# Substitutions in a minibinder for the Ras-associating domain of Ras and Rab interactor 2

The surface this binder covered on the Ras-associating domain of human Ras and Rab interactor 2 ran across several strands, along one side of a helix and into a proline-containing loop. It mixed aromatic side chains with charged groups and exposed backbone. The binder was a helical miniprotein of 90 residues.

Target sequence: FQNYLRVAFQEVNSGCTGKTLLVRPYITTEDVCQICAEKFKVGDPEEYSLFLFVDETWQQLAEDTYPQKIKAELHSRPQPHIFHFVYKRIKN

Starting binder: RLRALLRADARAESLEERARIAEEILEALREESDDPRVRRLLEKAARSRGLFPPETVAYNVIETLGVRGLIDPEGARRAIERYAELDERQ

Predicted starting complex, target first:
Amino acid sequence: FQNYLRVAFQEVNSGCTGKTLLVRPYITTEDVCQICAEKFKVGDPEEYSLFLFVDETWQQLAEDTYPQKIKAELHSRPQPHIFHFVYKRIKN
Amino acid sequence: RLRALLRADARAESLEERARIAEEILEALREESDDPRVRRLLEKAARSRGLFPPETVAYNVIETLGVRGLIDPEGARRAIERYAELDERQ
Repeated sequence: FQNYLRVAFQEVNSGCTGKTLLVRPYITTEDVCQICAEKFKVGDPEEYSLFLFVDETWQQLAEDTYPQKIKAELHSRPQPHIFHFVYKRIKN
Repeated sequence: RLRALLRADARAESLEERARIAEEILEALREESDDPRVRRLLEKAARSRGLFPPETVAYNVIETLGVRGLIDPEGARRAIERYAELDERQ
């Protein structure tokens, strides 16, 4: 489980898609964004970021954070949580 | 029934097939689980279906339940590996 990260891609007028990435457990958010820019074929990667959607709330993830560590923390909570990592434009 | 669906999900050959199997997995979990933690997770997942594709919702449910041992962990791992394999083909 630690080597996989599901990322949704949200784009205006094209709906929402997703890809499951094969990742090293210590991958950074910055590295995930680089992979996503390539996999989802965005031409302006500086306009996108990785977000976490949990408890009906969006949170932009800083480049020096670790999505697999965040995921492990969420999985360690007493109650299971549904959450999504989403690659989308920073502005609206 | 869930084990058969996880095996089918691990063997899916297209995104359309995965979306259909994903819907069946979520339904089977809803029907078969007495665990209140599972039922609450599925209620939250149902709210996110309007925002995300069914295969993405199913992936997150499968991973969450598999990591916690609330479904067969080996079946969950194989299904997740298949998601990654299909996405690498693109």

All structures and binding changes here came from computational prediction, with nothing measured in the lab. Each design applied its substitutions to the best design so far, and only the binder was ever changed.

## Design 1: V57W

The model estimated that V57W did not change binding. In helix 4, valine only grazed target I82 and H84, and tryptophan merely brushed target H84. The extra bulk found no real packing partner and was not kept.

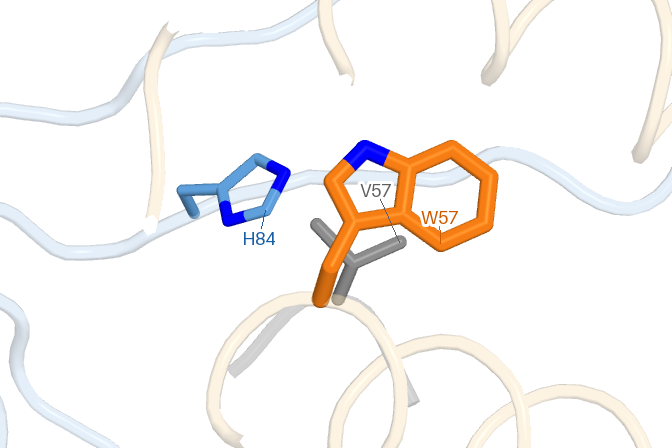
V57W beside target H84, with the old side chain gray, the new one orange and the target blue. Dashes in these pictures mark polar contacts in a single prediction; the text counts only contacts that most of the models share.

## Design 2: R47Y+Y59W+I80W

The predicted interface after R47Y+Y59W+I80W was slightly less stable. Binder Y47 settled against target F53 and E56, where arginine had made little contact. Binder W59 added target Y4 to its neighbors, while W80 stayed on target F1 and Y4. More aromatic contact did not amount to an improvement, and the starting binder stayed.

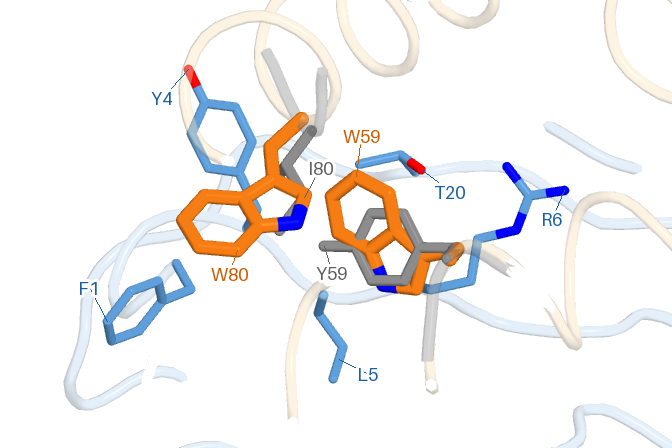
Y59W and I80W with target F1, Y4, R6 and T20.

## Design 3: K44M+F52H+I80F

For the K44M+F52H+I80F variant, predicted affinity fell, so it was dropped. The binder's loop residue F52 had rested against target A8, F53, H84 and V86. Histidine lost target A8 and V86 while picking up W58. A polar ring may suit that greasy patch poorly, though the effect was not separated from M44, which added target H81, or F80, which kept the same partners.

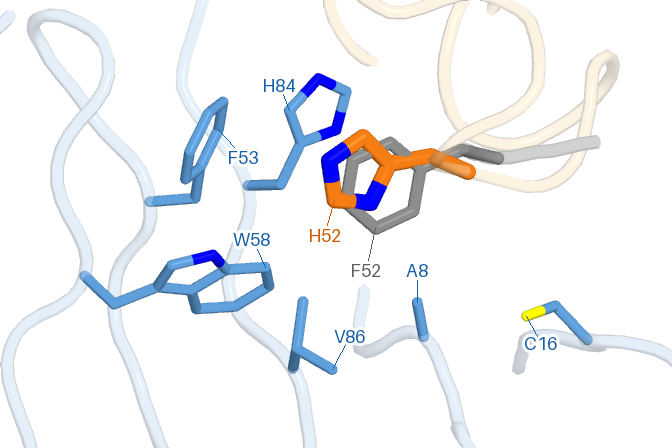
F52H among target A8, F53, W58, H84 and V86.

## Design 4: T56N

Introducing T56N kept the binder's predicted affinity about level. Asparagine preserved the hydrogen bond from helix 4 to target R6 and added some packing against it. Either small polar residue seemed able to do this job, and threonine stayed.

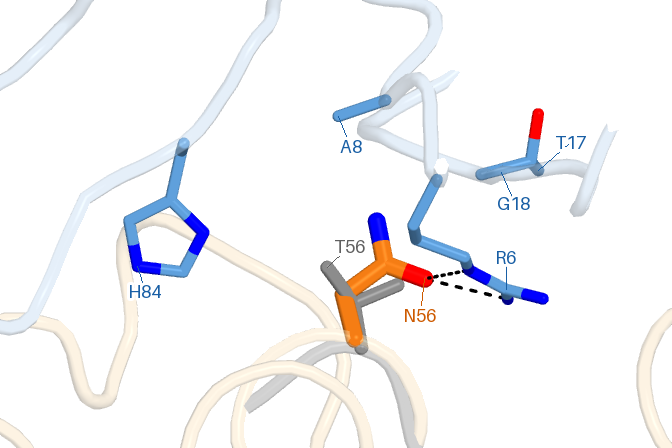
T56N near target R6, A8 and H84.

## Design 5: L41F+E55A

Following L41F+E55A, computed binding was essentially unaltered. In helix 3, phenylalanine covered target P80, H81 and I82, just as leucine had. Binder position 55 hardly reached target R6 with either side chain, which may explain why its charge was dispensable. Neither substitution was carried forward.

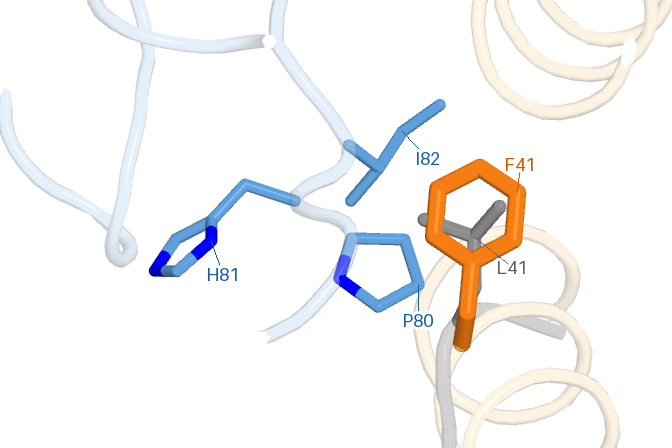
L41F against target P80, H81 and I82.

## Design 6: S48M+E81I+E88Y

The expected effect of S48M+E81I+E88Y was neither stronger nor weaker binding. Binder M48 exchanged a hydrogen bond to target H84 for packing on target F53, I82 and H84, and I81 remained on target Y4. Binder Y88 gave up a salt bridge with target K39 to lie against target L21, L22 and K39 and hydrogen-bond to the L22 backbone. These trades may have offset each other, and none was kept.

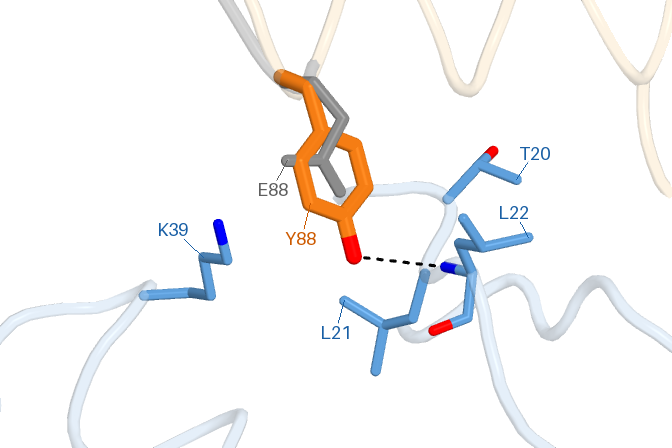
E88Y with target L21, L22 and K39.

## Design 7: V67H+Y83N+D87L

The model estimated that V67H+Y83N+D87L diminished binding. In helix 5, D87 had formed a salt bridge with target R6 and a hydrogen bond to the target T20 backbone. Leucine lost both and contacted only target K19. That was a plausible cause, though binder N83 also gained a hydrogen bond to target T20 and H67 put a polar ring against target F1 and H75. The set was discarded.

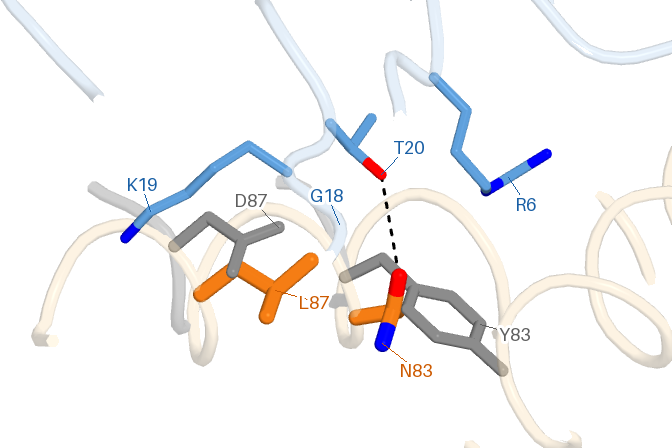
D87L and Y83N with target R6, K19 and T20.

## Design 8: T56E+Y83K

The modelled interface after T56E+Y83K was about as stable as before. Binder E56 turned the hydrogen bond with target R6 into a salt bridge and also bonded to target H84, while K83 reached the target G18 backbone. However, binder F52 lost target A8 and binder Y59 lost target R6, perhaps cancelling the gains. The starting binder remained the best design so far.

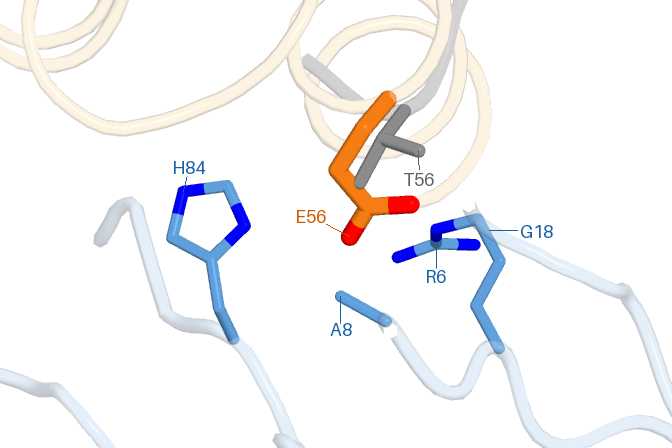
T56E with target R6, A8, G18 and H84.

## Design 9: R47Q+P53N

For the R47Q+P53N variant, predicted affinity stayed level. Binder position 47 remained at the fringe of target E56, and asparagine loosened the contact that the loop proline had made with target C16 and T17. Those contacts apparently mattered little, and the pair was not adopted.

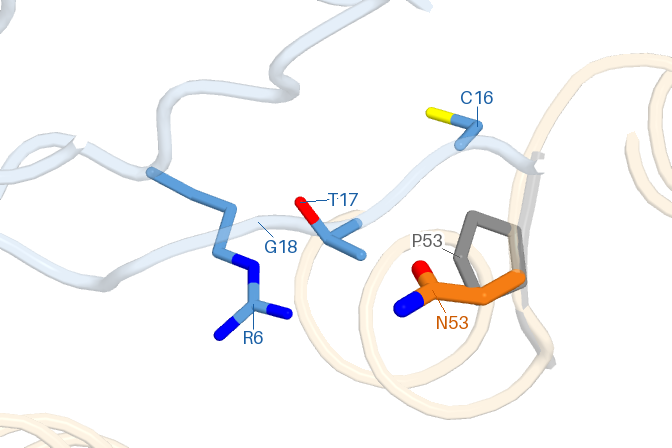
P53N near target R6, C16, T17 and G18.

## Design 10: Y59F+L70E

Introducing Y59F+L70E raised predicted affinity, and both were carried forward. Binder F59 lay on target R6 and T20 as tyrosine had, while loop residue 70 went from grazing target P80 to having no consistent partner. These local contacts did not explain the gain. Elsewhere, binder R37 formed new hydrogen bonds with target P78 and Q79, suggesting a small shift in fit.

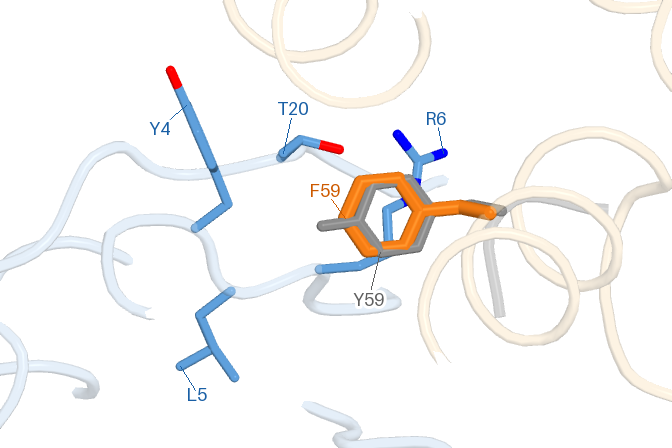
Y59F with target Y4, R6 and T20.

## Design 11: K44I+E63L

Following K44I+E63L, predicted binding was sharply reduced. In the best design so far, binder K44 paired with target D55 and binder E63 with target K71. The replacements abolished those salt bridges, leaving I44 on target I82 and L63 on target F1 and H75. Binder R37 also lost its new hydrogen bonds. Hydrophobic packing seemed a poor replacement for charge at one or both sites, and the pair was rejected.

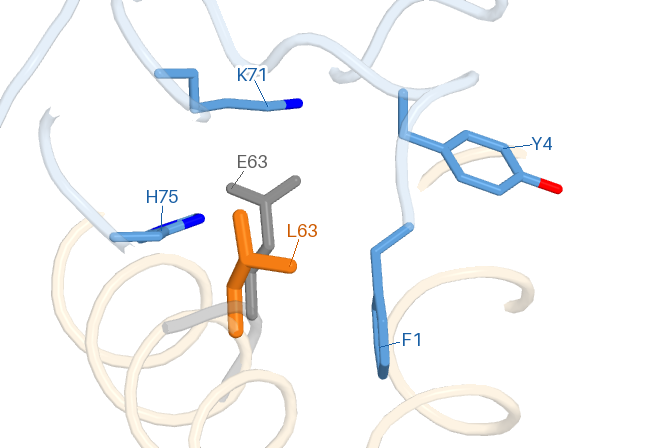
E63L with target F1, K71 and H75.

## Design 12: A84Y

The predicted effect of A84Y was weaker binding, so alanine stayed. In helix 5, tyrosine kept the contacts with target Y4 and T20 and extended to target L22. Across the interface, though, binder K44 and R47 lost their salt bridges to target D55 and E56. Accommodating the ring may have shifted the binder.

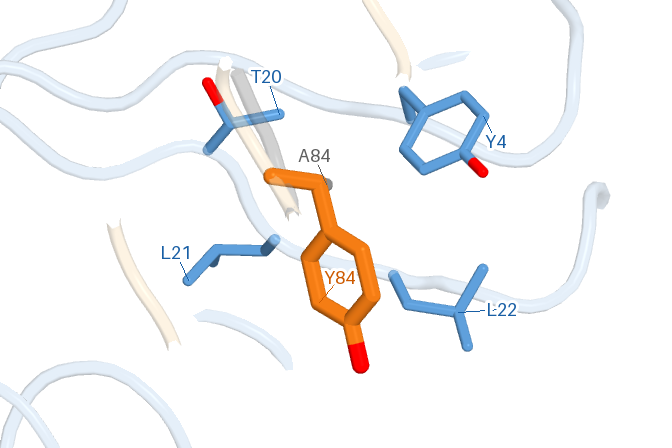
A84Y with target Y4, T20, L21 and L22.

## Design 13: F59Y+V67R

The model estimated that F59Y+V67R diminished binding, and neither was kept. Binder position 59 still lay on target R6 and T20, and position 67 on target F1 and H75, so the contacts offered little explanation. Either restoring the hydroxyl or putting a long charged residue in valine's place could have been responsible.

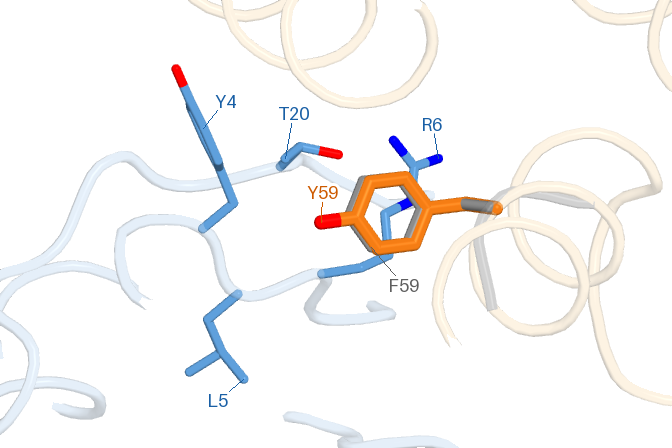
F59Y with target Y4, R6 and T20.

## Design 14: N60Q

The computed interface after N60Q was more stable, making this the best design so far. In helix 4, asparagine had hydrogen-bonded to target H84 and the target F83 backbone. Glutamine kept the backbone bond, gave up the other and packed against both residues. Its extra methylene probably allowed a closer fit while the amide still satisfied the backbone.

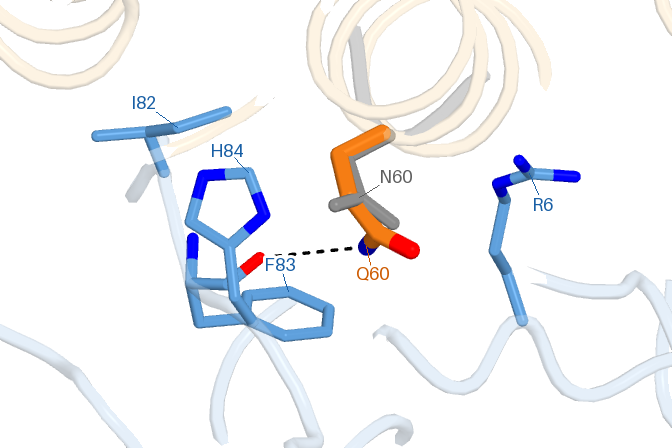
N60Q beside target I82, F83 and H84.

## Design 15: L51I+F59H+A84Y

For the L51I+F59H+A84Y variant, predicted affinity rose, and all three were retained. Binder I51 stayed on target F53, while H59 kept a ring against target R6 and T20 and added a hydrogen bond to the latter. Binder Y84 spread beyond target Y4 and T20 to L21 and L22. Because A84Y alone had been unfavorable in design 12, either its effect depended on the surrounding residues, now including binder Q60, or its companions outweighed it.

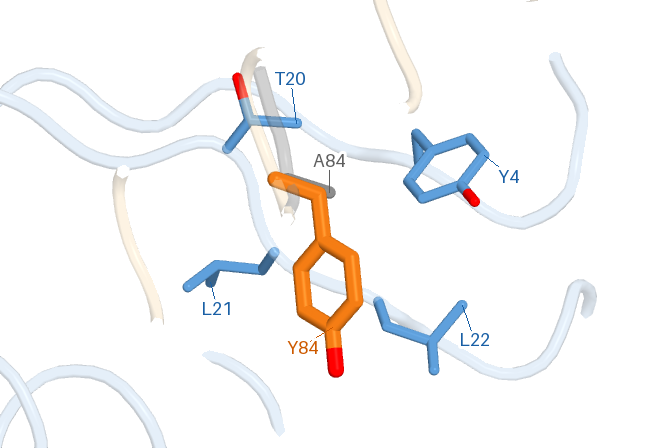
A84Y alongside target Y4, T20, L21 and L22.

## Design 16: Q60N+I80V+D87E

Introducing Q60N+I80V+D87E greatly lowered predicted affinity, and the set was dropped. Returning to asparagine removed the packing on target F83 and H84, reversing an earlier favorable change. Binder V80 still touched target F1 and Y4, and E87 kept the salt bridge to target R6 but lost a backbone hydrogen bond to target K19. Each change altered a side chain by just one carbon, which suggested that reach mattered, although the loss could not be apportioned.

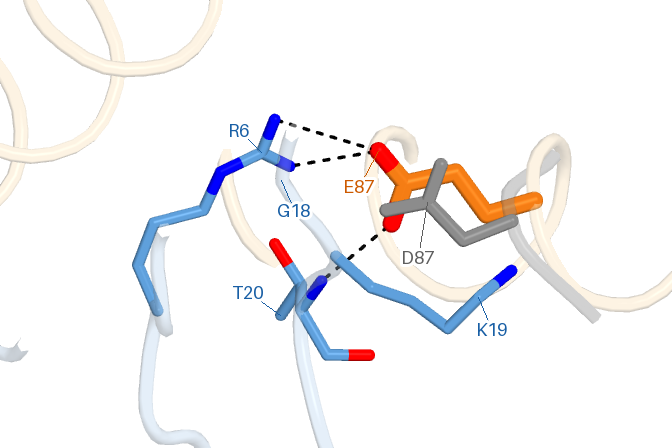
D87E with target R6, K19 and T20.

## Design 17: R37Y+T64S+V67A

Following R37Y+T64S+V67A, computed binding was reduced. Binder Y37 lay along target P78, Q79 and P80 without the hydrogen bonds made by arginine. Binder S64 traded packing on target H75 for a hydrogen bond, and A67 no longer reached target F1. A looser hold on the loop and thinner packing from helix 4 may both have contributed, and none of these was kept.

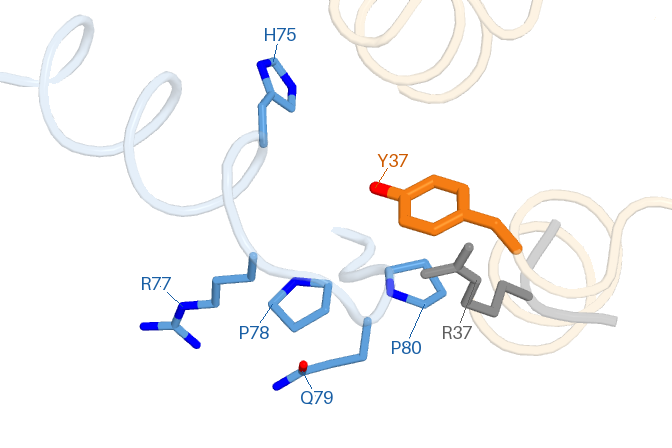
R37Y along target P78, Q79 and P80.

## The best design and what the predictions favor

Design 15 was the best overall, carrying L51I+Y59H+N60Q+L70E+A84Y relative to the start. Its predicted binding was far better than the starting binder's, and its interface was modelled with confidence.

Final binder: RLRALLRADARAESLEERARIAEEILEALREESDDPRVRRLLEKAARSRGIFPPETVAHQVIETLGVRGEIDPEGARRAIERYYELDERQ

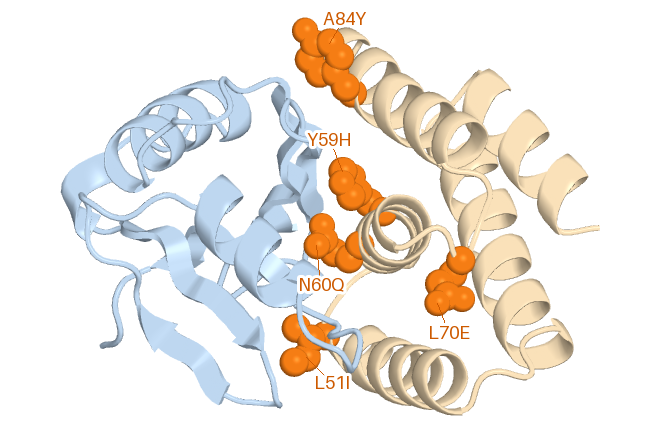
The whole final complex, with the target pale blue, the binder pale orange and side chains that differ from the start as orange spheres.

At the center of the interface, the predictions favor glutamine at binder position 60, bonding to the target F83 backbone and packing on target F83 and H84. This was the only gain traced to a single substitution. Around it, the best design placed hydrophobic side chains on exposed rings: binder L41 on target P80 and H81, F52 on target F53 and H84, V67 on target F1 and H75, and I80 on target F1 and Y4. Histidine at binder position 59 and tyrosine at 84 covered the strand around target T20, but are supported only as part of a combination.

Grouped substitutions also point toward keeping charged residues that have defined partners: binder E63 for target K71, D87 for target R6 and the T20 backbone, and R37 for the loop around target P78. Binder position 56 accepted each polar residue tried against target R6.

The predictions argue against making binder positions 63 and 87 hydrophobic, making 52 or 67 polar, or shortening 60, 67 and 80, although those losses all came alongside other changes. They give no support for adding aromatic bulk simply to touch more of the target.